# Antibody variants against the cold-shock domain of calcium-regulated heat-stable protein 1

A tyrosine flanked by a glutamate and a valine marks the site on the target, the cold-shock domain of human calcium-regulated heat-stable protein 1. It lies in an acidic loop that follows a short helix. All structures and binding outcomes described here are computational predictions, and none has been measured.

Target sequence: VYKGVCKCFCRSKGHGFITPADGGPDIFLHISDVEGEYVPVEGDEVTYKMCSIPPKNEKLQAVEVVIT

Starting antibody Fv: VH: QVQLVESGGGVVRPGRSLRLSCAASGFTFSEYDMNWVRQAPGKGLEWVAYITMGGTSKYYRDSVKGRFTISRDDSKNTLYLQMNSLRTEDTAVYYCARIKKSVFEGGLIRYLMDVWGLGTTVTVSS VL: DIVMTQSPLSLSVTPGEPASISCRSSQSVENSKGLNKLDWYLQKPGHSPQLLIYLADNRFSGVPDRFSGSGSGTEYTLKISRVEAEDVGVYYCMQNFQYPLTFGQGTKLEIK

In silico complex, binder last:
Amino acid sequence: VYKGVCKCFCRSKGHGFITPADGGPDIFLHISDVEGEYVPVEGDEVTYKMCSIPPKNEKLQAVEVVIT
Amino acid sequence: QVQLVESGGGVVRPGRSLRLSCAASGFTFSEYDMNWVRQAPGKGLEWVAYITMGGTSKYYRDSVKGRFTISRDDSKNTLYLQMNSLRTEDTAVYYCARIKKSVFEGGLIRYLMDVWGLGTTVTVSS
Amino acid sequence: DIVMTQSPLSLSVTPGEPASISCRSSQSVENSKGLNKLDWYLQKPGHSPQLLIYLADNRFSGVPDRFSGSGSGTEYTLKISRVEAEDVGVYYCMQNFQYPLTFGQGTKLEIK
Repeated sequence: VYKGVCKCFCRSKGHGFITPADGGPDIFLHISDVEGEYVPVEGDEVTYKMCSIPPKNEKLQAVEVVIT
Repeated sequence: QVQLVESGGGVVRPGRSLRLSCAASGFTFSEYDMNWVRQAPGKGLEWVAYITMGGTSKYYRDSVKGRFTISRDDSKNTLYLQMNSLRTEDTAVYYCARIKKSVFEGGLIRYLMDVWGLGTTVTVSS
Repeated sequence: DIVMTQSPLSLSVTPGEPASISCRSSQSVENSKGLNKLDWYLQKPGHSPQLLIYLADNRFSGVPDRFSGSGSGTEYTLKISRVEAEDVGVYYCMQNFQYPLTFGQGTKLEIK
């Protein structure tokens, strides 16, 4: 489980990015991976796991995203 | 076309087990949360169990906790319900339903059961 | 558990006439931001349920505009402005406010 802060979330497109607490590049998140009642907004603390995105496998996205 | 098809129902005696399957096609199954909902003969709808995409969170109605296990195999596009220690009151048609998540006003996530399966019949009788 | 109570449990309507079905919840299903977590489903004879209305008053895609929902808090209504033969079946309200998700007992709509 990783920690980060929501950098942005575009409600019309249903996706956004997380700034990892440990540093490194921003992590993509999609509404389908968000758990709970509301999507995160800029500044929300979140927990998440990472998984690789086929076919590129070099890209990671956030899964099991929970606003804390 | 988007479709859910349940199977695995049958007639069994109390105390026995059955495993229901729900085969998904026409959409990316791994991206959806799923419900099982049942309907006893001549009765209304009753929610049974919920599983998140990825299978990390599962919720059950109290009357089935400890007896039923919801699971999914995303590589096979299949949802499962393992039903142990079956009772006569578990007799019902069992539906799987996918849950479409989308953003609504104010950032609310809509959880809509927008596609339901055809149902599979479970009869528990002595 | 939130108990959902529908009335009437059965109604018989002359084609072209309006119908009204009420749903009461044992506690509010309105969230802290005023959104009503109440959905309506129709189960036509021999078919699986289909979504009609979500969040109390929003028609799902493809649902005719003769269907409308209203209400807040603990009291909700589904209205059909002009009943057609294809509208026969059993109507269920469901709260999507908290687990366990719970349905009303159903309202059977028939044509006179």

Heavy- and light-chain residues carry the prefixes H: and L:, and target residues have none. Numbering is sequential along each chain and follows no antibody scheme.

In the starting model, CDR-H3 runs along the target loop, pairing the backbones of H:Gly107 and H:Ile109 with those of Val39 and Glu37. CDR-L1 meets Glu37 and Tyr38, while CDR-H2 rests against Ser32, Asp33 and Glu64.

## Round 1: H:Glu31→Asp and H:Met53→Leu

Together, H:Glu31→Asp and H:Met53→Leu are predicted to be neutral, so the start remains the running best. In CDR-H1, either acid only grazes Ser32. In CDR-H2, leucine keeps methionine's contact with Ser32 but not that with Asp33.

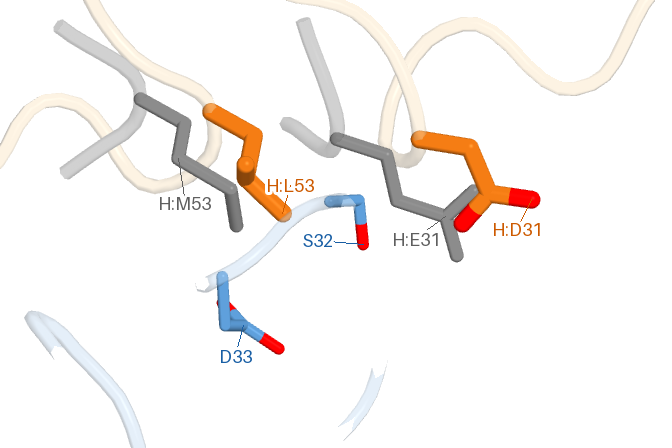
H:Met53→Leu and H:Glu31→Asp with Ser32 and Asp33, showing old side chains in gray, new ones in orange and target residues in blue. Only one of the repeated predictions is pictured each time, with dashes for its possible hydrogen bonds; the text goes by what most predictions agree on, which may be fewer bonds.

## Round 2: H:Lys101→Met

H:Lys101→Met underperforms severely in silico. This CDR-H3 lysine lies against Ser32 and hydrogen-bonds to the backbones of Ser32 and Val34; with methionine, the complex cannot be modelled reliably. Methionine has similar reach but no ammonium group, suggesting that the carbonyls at the helix end need a charged donor.

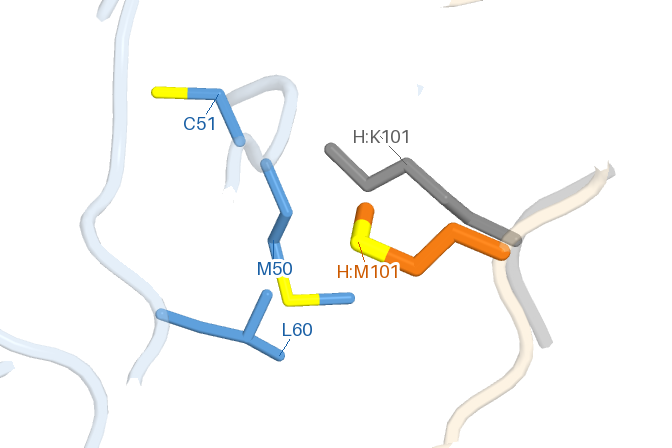
H:Lys101→Met with Met50, Cys51 and Leu60, the old binder overlaid on the new pose.

## Round 3: H:Thr52→Tyr and L:Lys37→Tyr

Predicted affinity is far lower with H:Thr52→Tyr and L:Lys37→Tyr. The CDR-H2 threonine hardly reaches Glu35, whereas the CDR-L1 lysine forms a salt bridge with Glu37. The variant has no dependable placement, and either lost charge pairing or added bulk could be responsible.

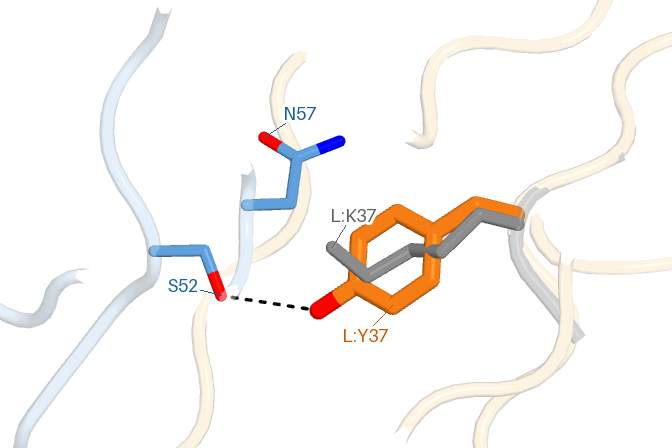
L:Lys37→Tyr with Ser52 and Asn57, the old binder overlaid on the new pose.

## Round 4: H:Gly107→Gln and L:Asn31→Lys

The pair H:Gly107→Gln and L:Asn31→Lys comes out far behind in the prediction. Glycine's backbone bonds to Val39, and asparagine hydrogen-bonds to Glu37 and Tyr38. The new pose is too uncertain to read: glutamine may distort CDR-H3, or lysine may be too long for asparagine's place.

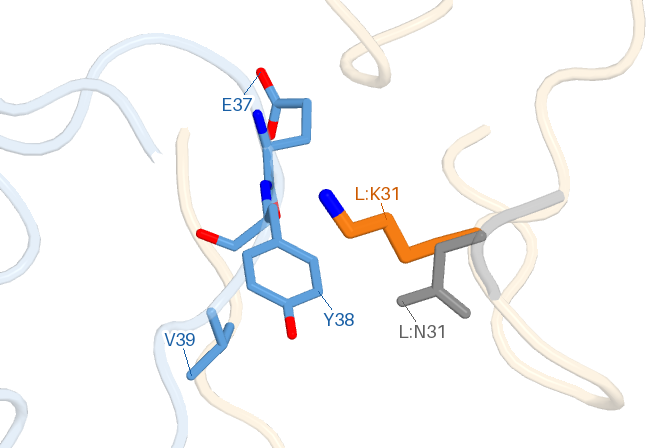
L:Asn31→Lys with Glu37, Tyr38 and Val39, the old binder overlaid on the new pose.

## Round 5: H:Gly54→Arg

H:Gly54→Arg outperforms the start in silico and becomes the running best. Where glycine makes no steady contact, arginine extends from CDR-H2 to form a salt bridge with Asp33 and a hydrogen bond with Gln61. Pairing with this acid probably outweighs the packing lost between H:Met53 and Asp33 and between H:Tyr111 and Gly36.

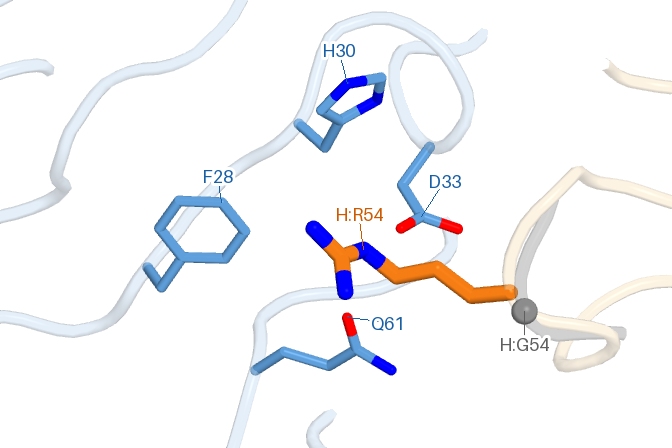
H:Gly54→Arg with Phe28, His30, Asp33 and Gln61, the old binder overlaid on the new pose.

## Round 6: H:Ser57→Val

H:Ser57→Val leaves predicted affinity about level and is not kept. This CDR-H2 serine only brushes Glu64, and valine brushes both Glu35 and Glu64, apparently too lightly to matter. H:Tyr111 regains its packing against Gly36.

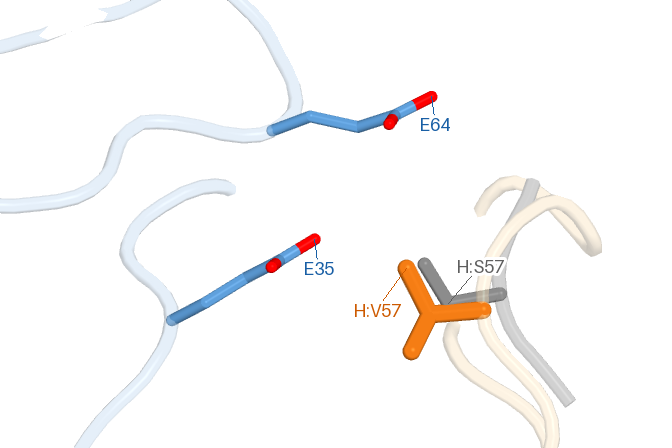
H:Ser57→Val with Glu35 and Glu64, the old binder overlaid on the new pose.

## Round 7: H:Lys101→Leu and H:Gly107→Tyr

Combining H:Lys101→Leu with H:Gly107→Tyr is predicted to be strongly deleterious. In the running best, lysine bonds to the backbones of Ile31 and Ser32, and glycine to that of Val39. The variant cannot be placed with confidence. Leucine's lack of a side-chain donor fits the methionine result, although tyrosine may also contribute.

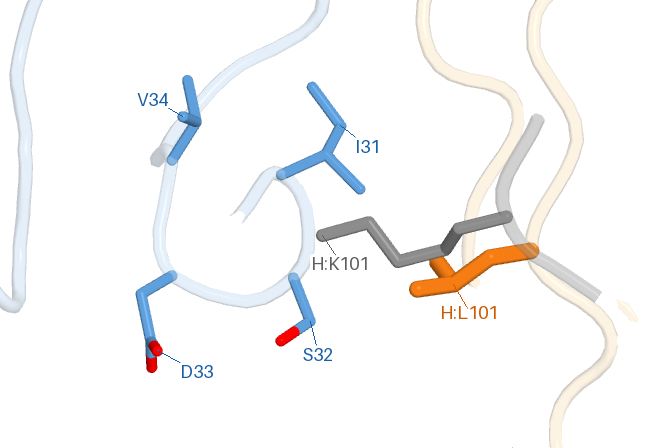
H:Lys101→Leu with Ile31, Ser32, Asp33 and Val34.

## Round 8: L:Asn31→Tyr

L:Asn31→Tyr lowers predicted affinity. The ring lies against Glu37 and Tyr38 but loses asparagine's hydrogen bonds to both. The salt bridge from H:Arg54 and the contact of L:Lys33 with Tyr38 also disappear. A compact polar group seems better suited here than an aromatic one.

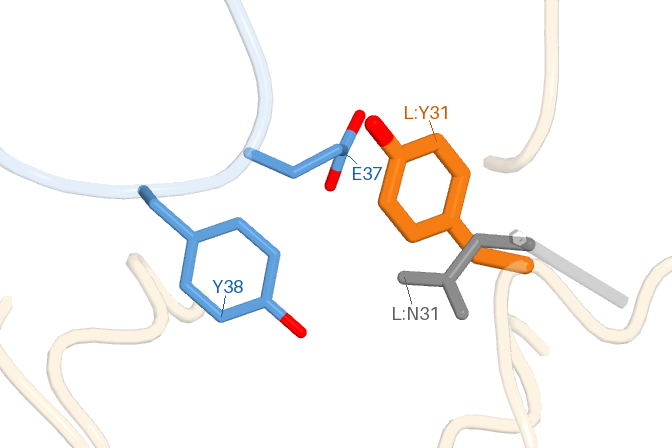
L:Asn31→Tyr with Glu37 and Tyr38.

## Round 9: H:Ser102→Phe

H:Ser102→Phe comes out behind in the prediction. Both residues scarcely touch Ile31, but with phenylalanine, H:Lys101 and H:Tyr111 lose their hydrogen bonds to the target backbone. The ring may therefore act indirectly, by shifting CDR-H3.

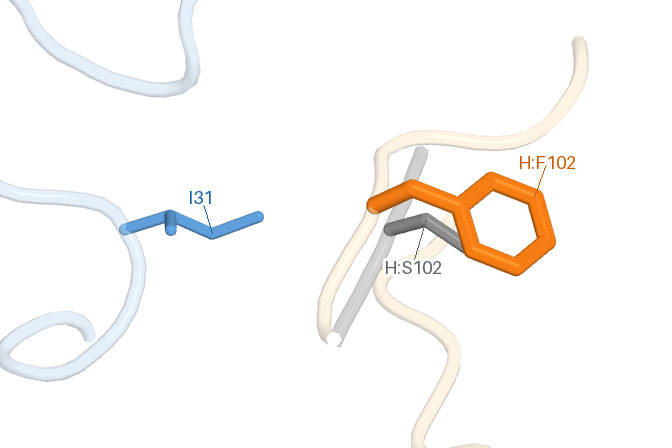
H:Ser102→Phe with Ile31.

## Round 10: H:Leu108→Trp

With H:Leu108→Trp, predicted affinity is much lower. Tryptophan, like leucine, rests on Glu37 and Tyr38, and H:Gly106 gains a backbone hydrogen bond to Tyr38. However, L:Asn31 loses its hydrogen bond to Tyr38 and L:Lys33 its packing there, suggesting that the large indole crowds out CDR-L1.

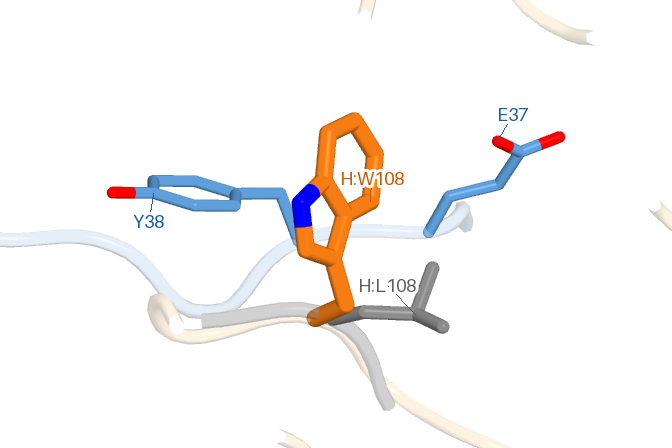
H:Leu108→Trp with Glu37 and Tyr38.

## Round 11: H:Leu108→Phe and L:Leu35→Tyr

The variant with H:Leu108→Phe and L:Leu35→Tyr underperforms in silico. Phenylalanine retains the contacts with Glu37 and Tyr38, and the CDR-L1 tyrosine settles against Tyr38, which L:Leu35 only skims. Meanwhile, H:Lys101 loses its bond to Ile31 and its packing with Ser32. Crowding by H:Phe108 would echo the tryptophan result, but the two replacements cannot be separated.

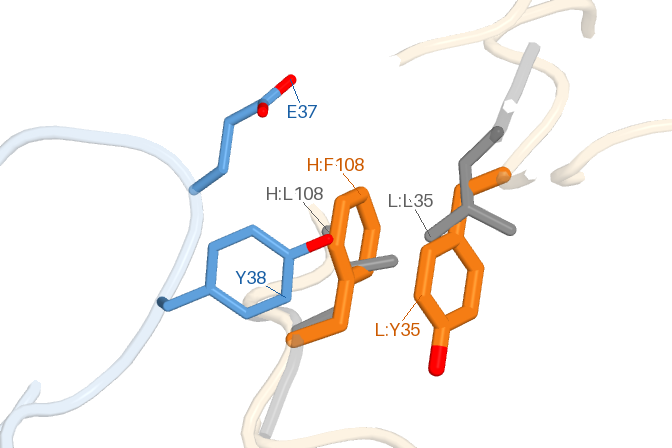
H:Leu108→Phe and L:Leu35→Tyr with Glu37 and Tyr38.

## Round 12: H:Met53→Leu and H:Ser57→Val

H:Met53→Leu with H:Ser57→Val comes out far ahead in the prediction, and both join H:Arg54 in the running best. Leucine preserves the contact with Ser32, valine packs against Glu64 where serine barely reaches, and H:Tyr111 again lies against Gly36.

These modest changes do not explain so large a gain. Valine alone is neutral in round 6, as is the leucine-containing pair in round 1, which lacks H:Arg54. The neighbouring CDR-H2 residues may thus depend on one another.

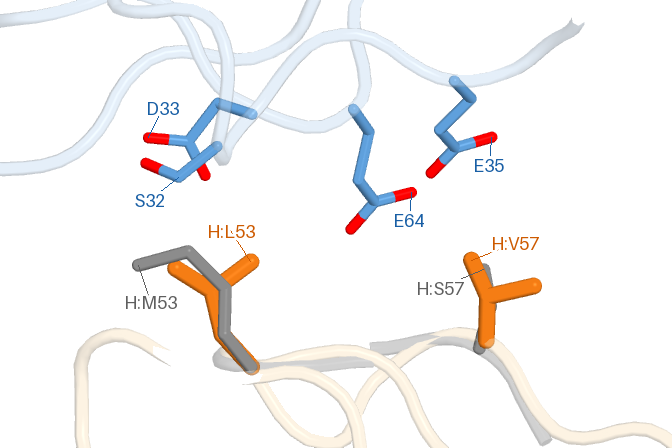
H:Met53→Leu and H:Ser57→Val with Ser32, Asp33, Glu35 and Glu64, the old binder overlaid on the new pose.

## Round 13: L:Leu35→Phe

L:Leu35→Phe is predicted to be slightly beneficial and is carried forward. Both side chains make only glancing contact with Tyr38, so the contacts leave this small gain unexplained.

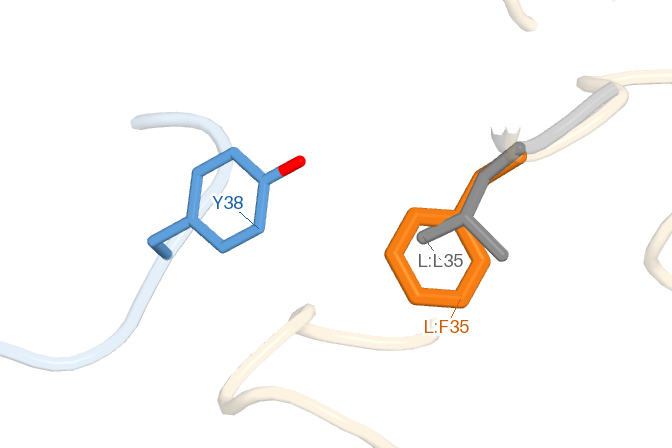
L:Leu35→Phe with Tyr38.

## Round 14: H:Val57→Tyr

H:Val57→Tyr underperforms the running best in silico. Valine only grazes Glu35 in this model, whereas tyrosine lies against it, and H:Tyr111 loses its packing with Gly36. The ring may win its contact at the expense of the adjacent fit.

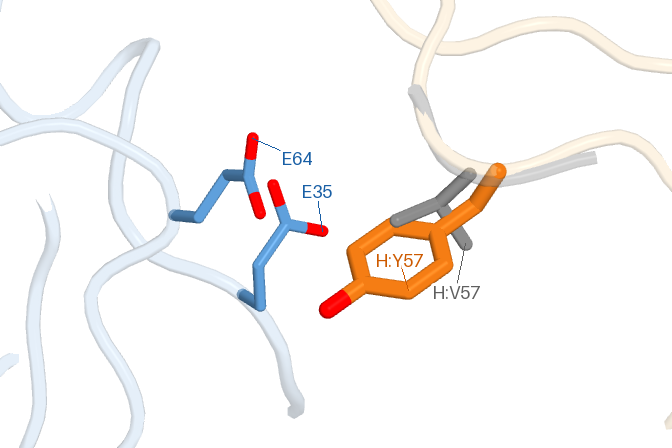
H:Val57→Tyr with Glu35 and Glu64.

## Round 15: H:Arg54→Ser and H:Lys101→His

H:Arg54→Ser plus H:Lys101→His gives far lower predicted affinity. Arginine pairs with Asp33 and touches Val63, while lysine bonds to the backbones of Ser32 and Val34. Without them, no trustworthy pose emerges. Both replacements sacrifice reach and positive charge near the helix, which plausibly accounts for the decline.

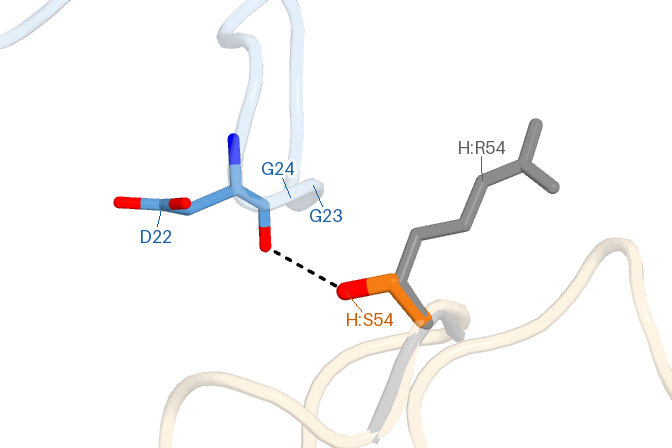
H:Arg54→Ser with Asp22, Gly23 and Gly24, the old binder overlaid on the new pose.

## The design with H:Met53→Leu, H:Gly54→Arg, H:Ser57→Val and L:Leu35→Phe

The round 13 variant ranks highest overall. It is far ahead of the start in the prediction, and its interface is modelled with confidence.

Final sequence: VH: QVQLVESGGGVVRPGRSLRLSCAASGFTFSEYDMNWVRQAPGKGLEWVAYITLRGTVKYYRDSVKGRFTISRDDSKNTLYLQMNSLRTEDTAVYYCARIKKSVFEGGLIRYLMDVWGLGTTVTVSS VL: DIVMTQSPLSLSVTPGEPASISCRSSQSVENSKGFNKLDWYLQKPGHSPQLLIYLADNRFSGVPDRFSGSGSGTEYTLKISRVEAEDVGVYYCMQNFQYPLTFGQGTKLEIK

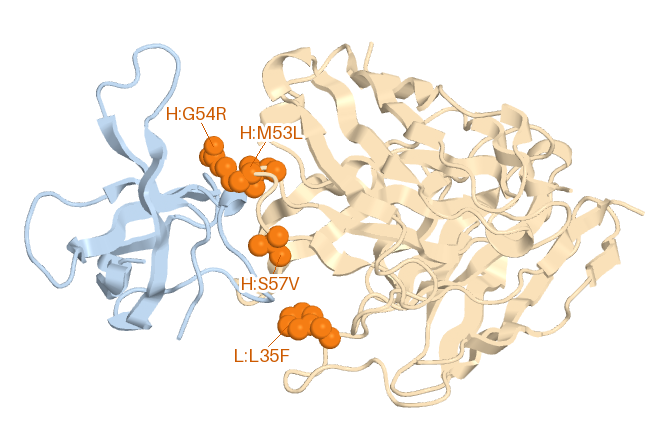
The final complex, with the target in pale blue, the binder in pale orange and side chains that differ from the start as orange spheres.

The predictions favor a CDR-H3 that follows the target backbone. H:Gly107, H:Ile109 and H:Tyr111 hydrogen-bond along Gly36 to Val39, while the long, charged H:Lys101 bonds at the helix end. Aliphatic side chains supply the packing: H:Val103 against Arg11 and Ile31, H:Leu108 against Glu37 and Tyr38, and H:Ile109 across Ile31, Val34 and the loop.

Around this core, the models favor positive or polar partners for the acids: H:Arg54 for Asp33, L:Lys37 and the compact L:Asn31 for Glu37, and H:Thr56 for Glu64. They prefer H:Leu53 and H:Val57 in combination and, slightly, L:Phe35. They disfavor removing H:Lys101 or putting aromatic rings in place of H:Val57, H:Ser102, H:Leu108 or L:Asn31, where added bulk accompanies the loss of other residues' contacts.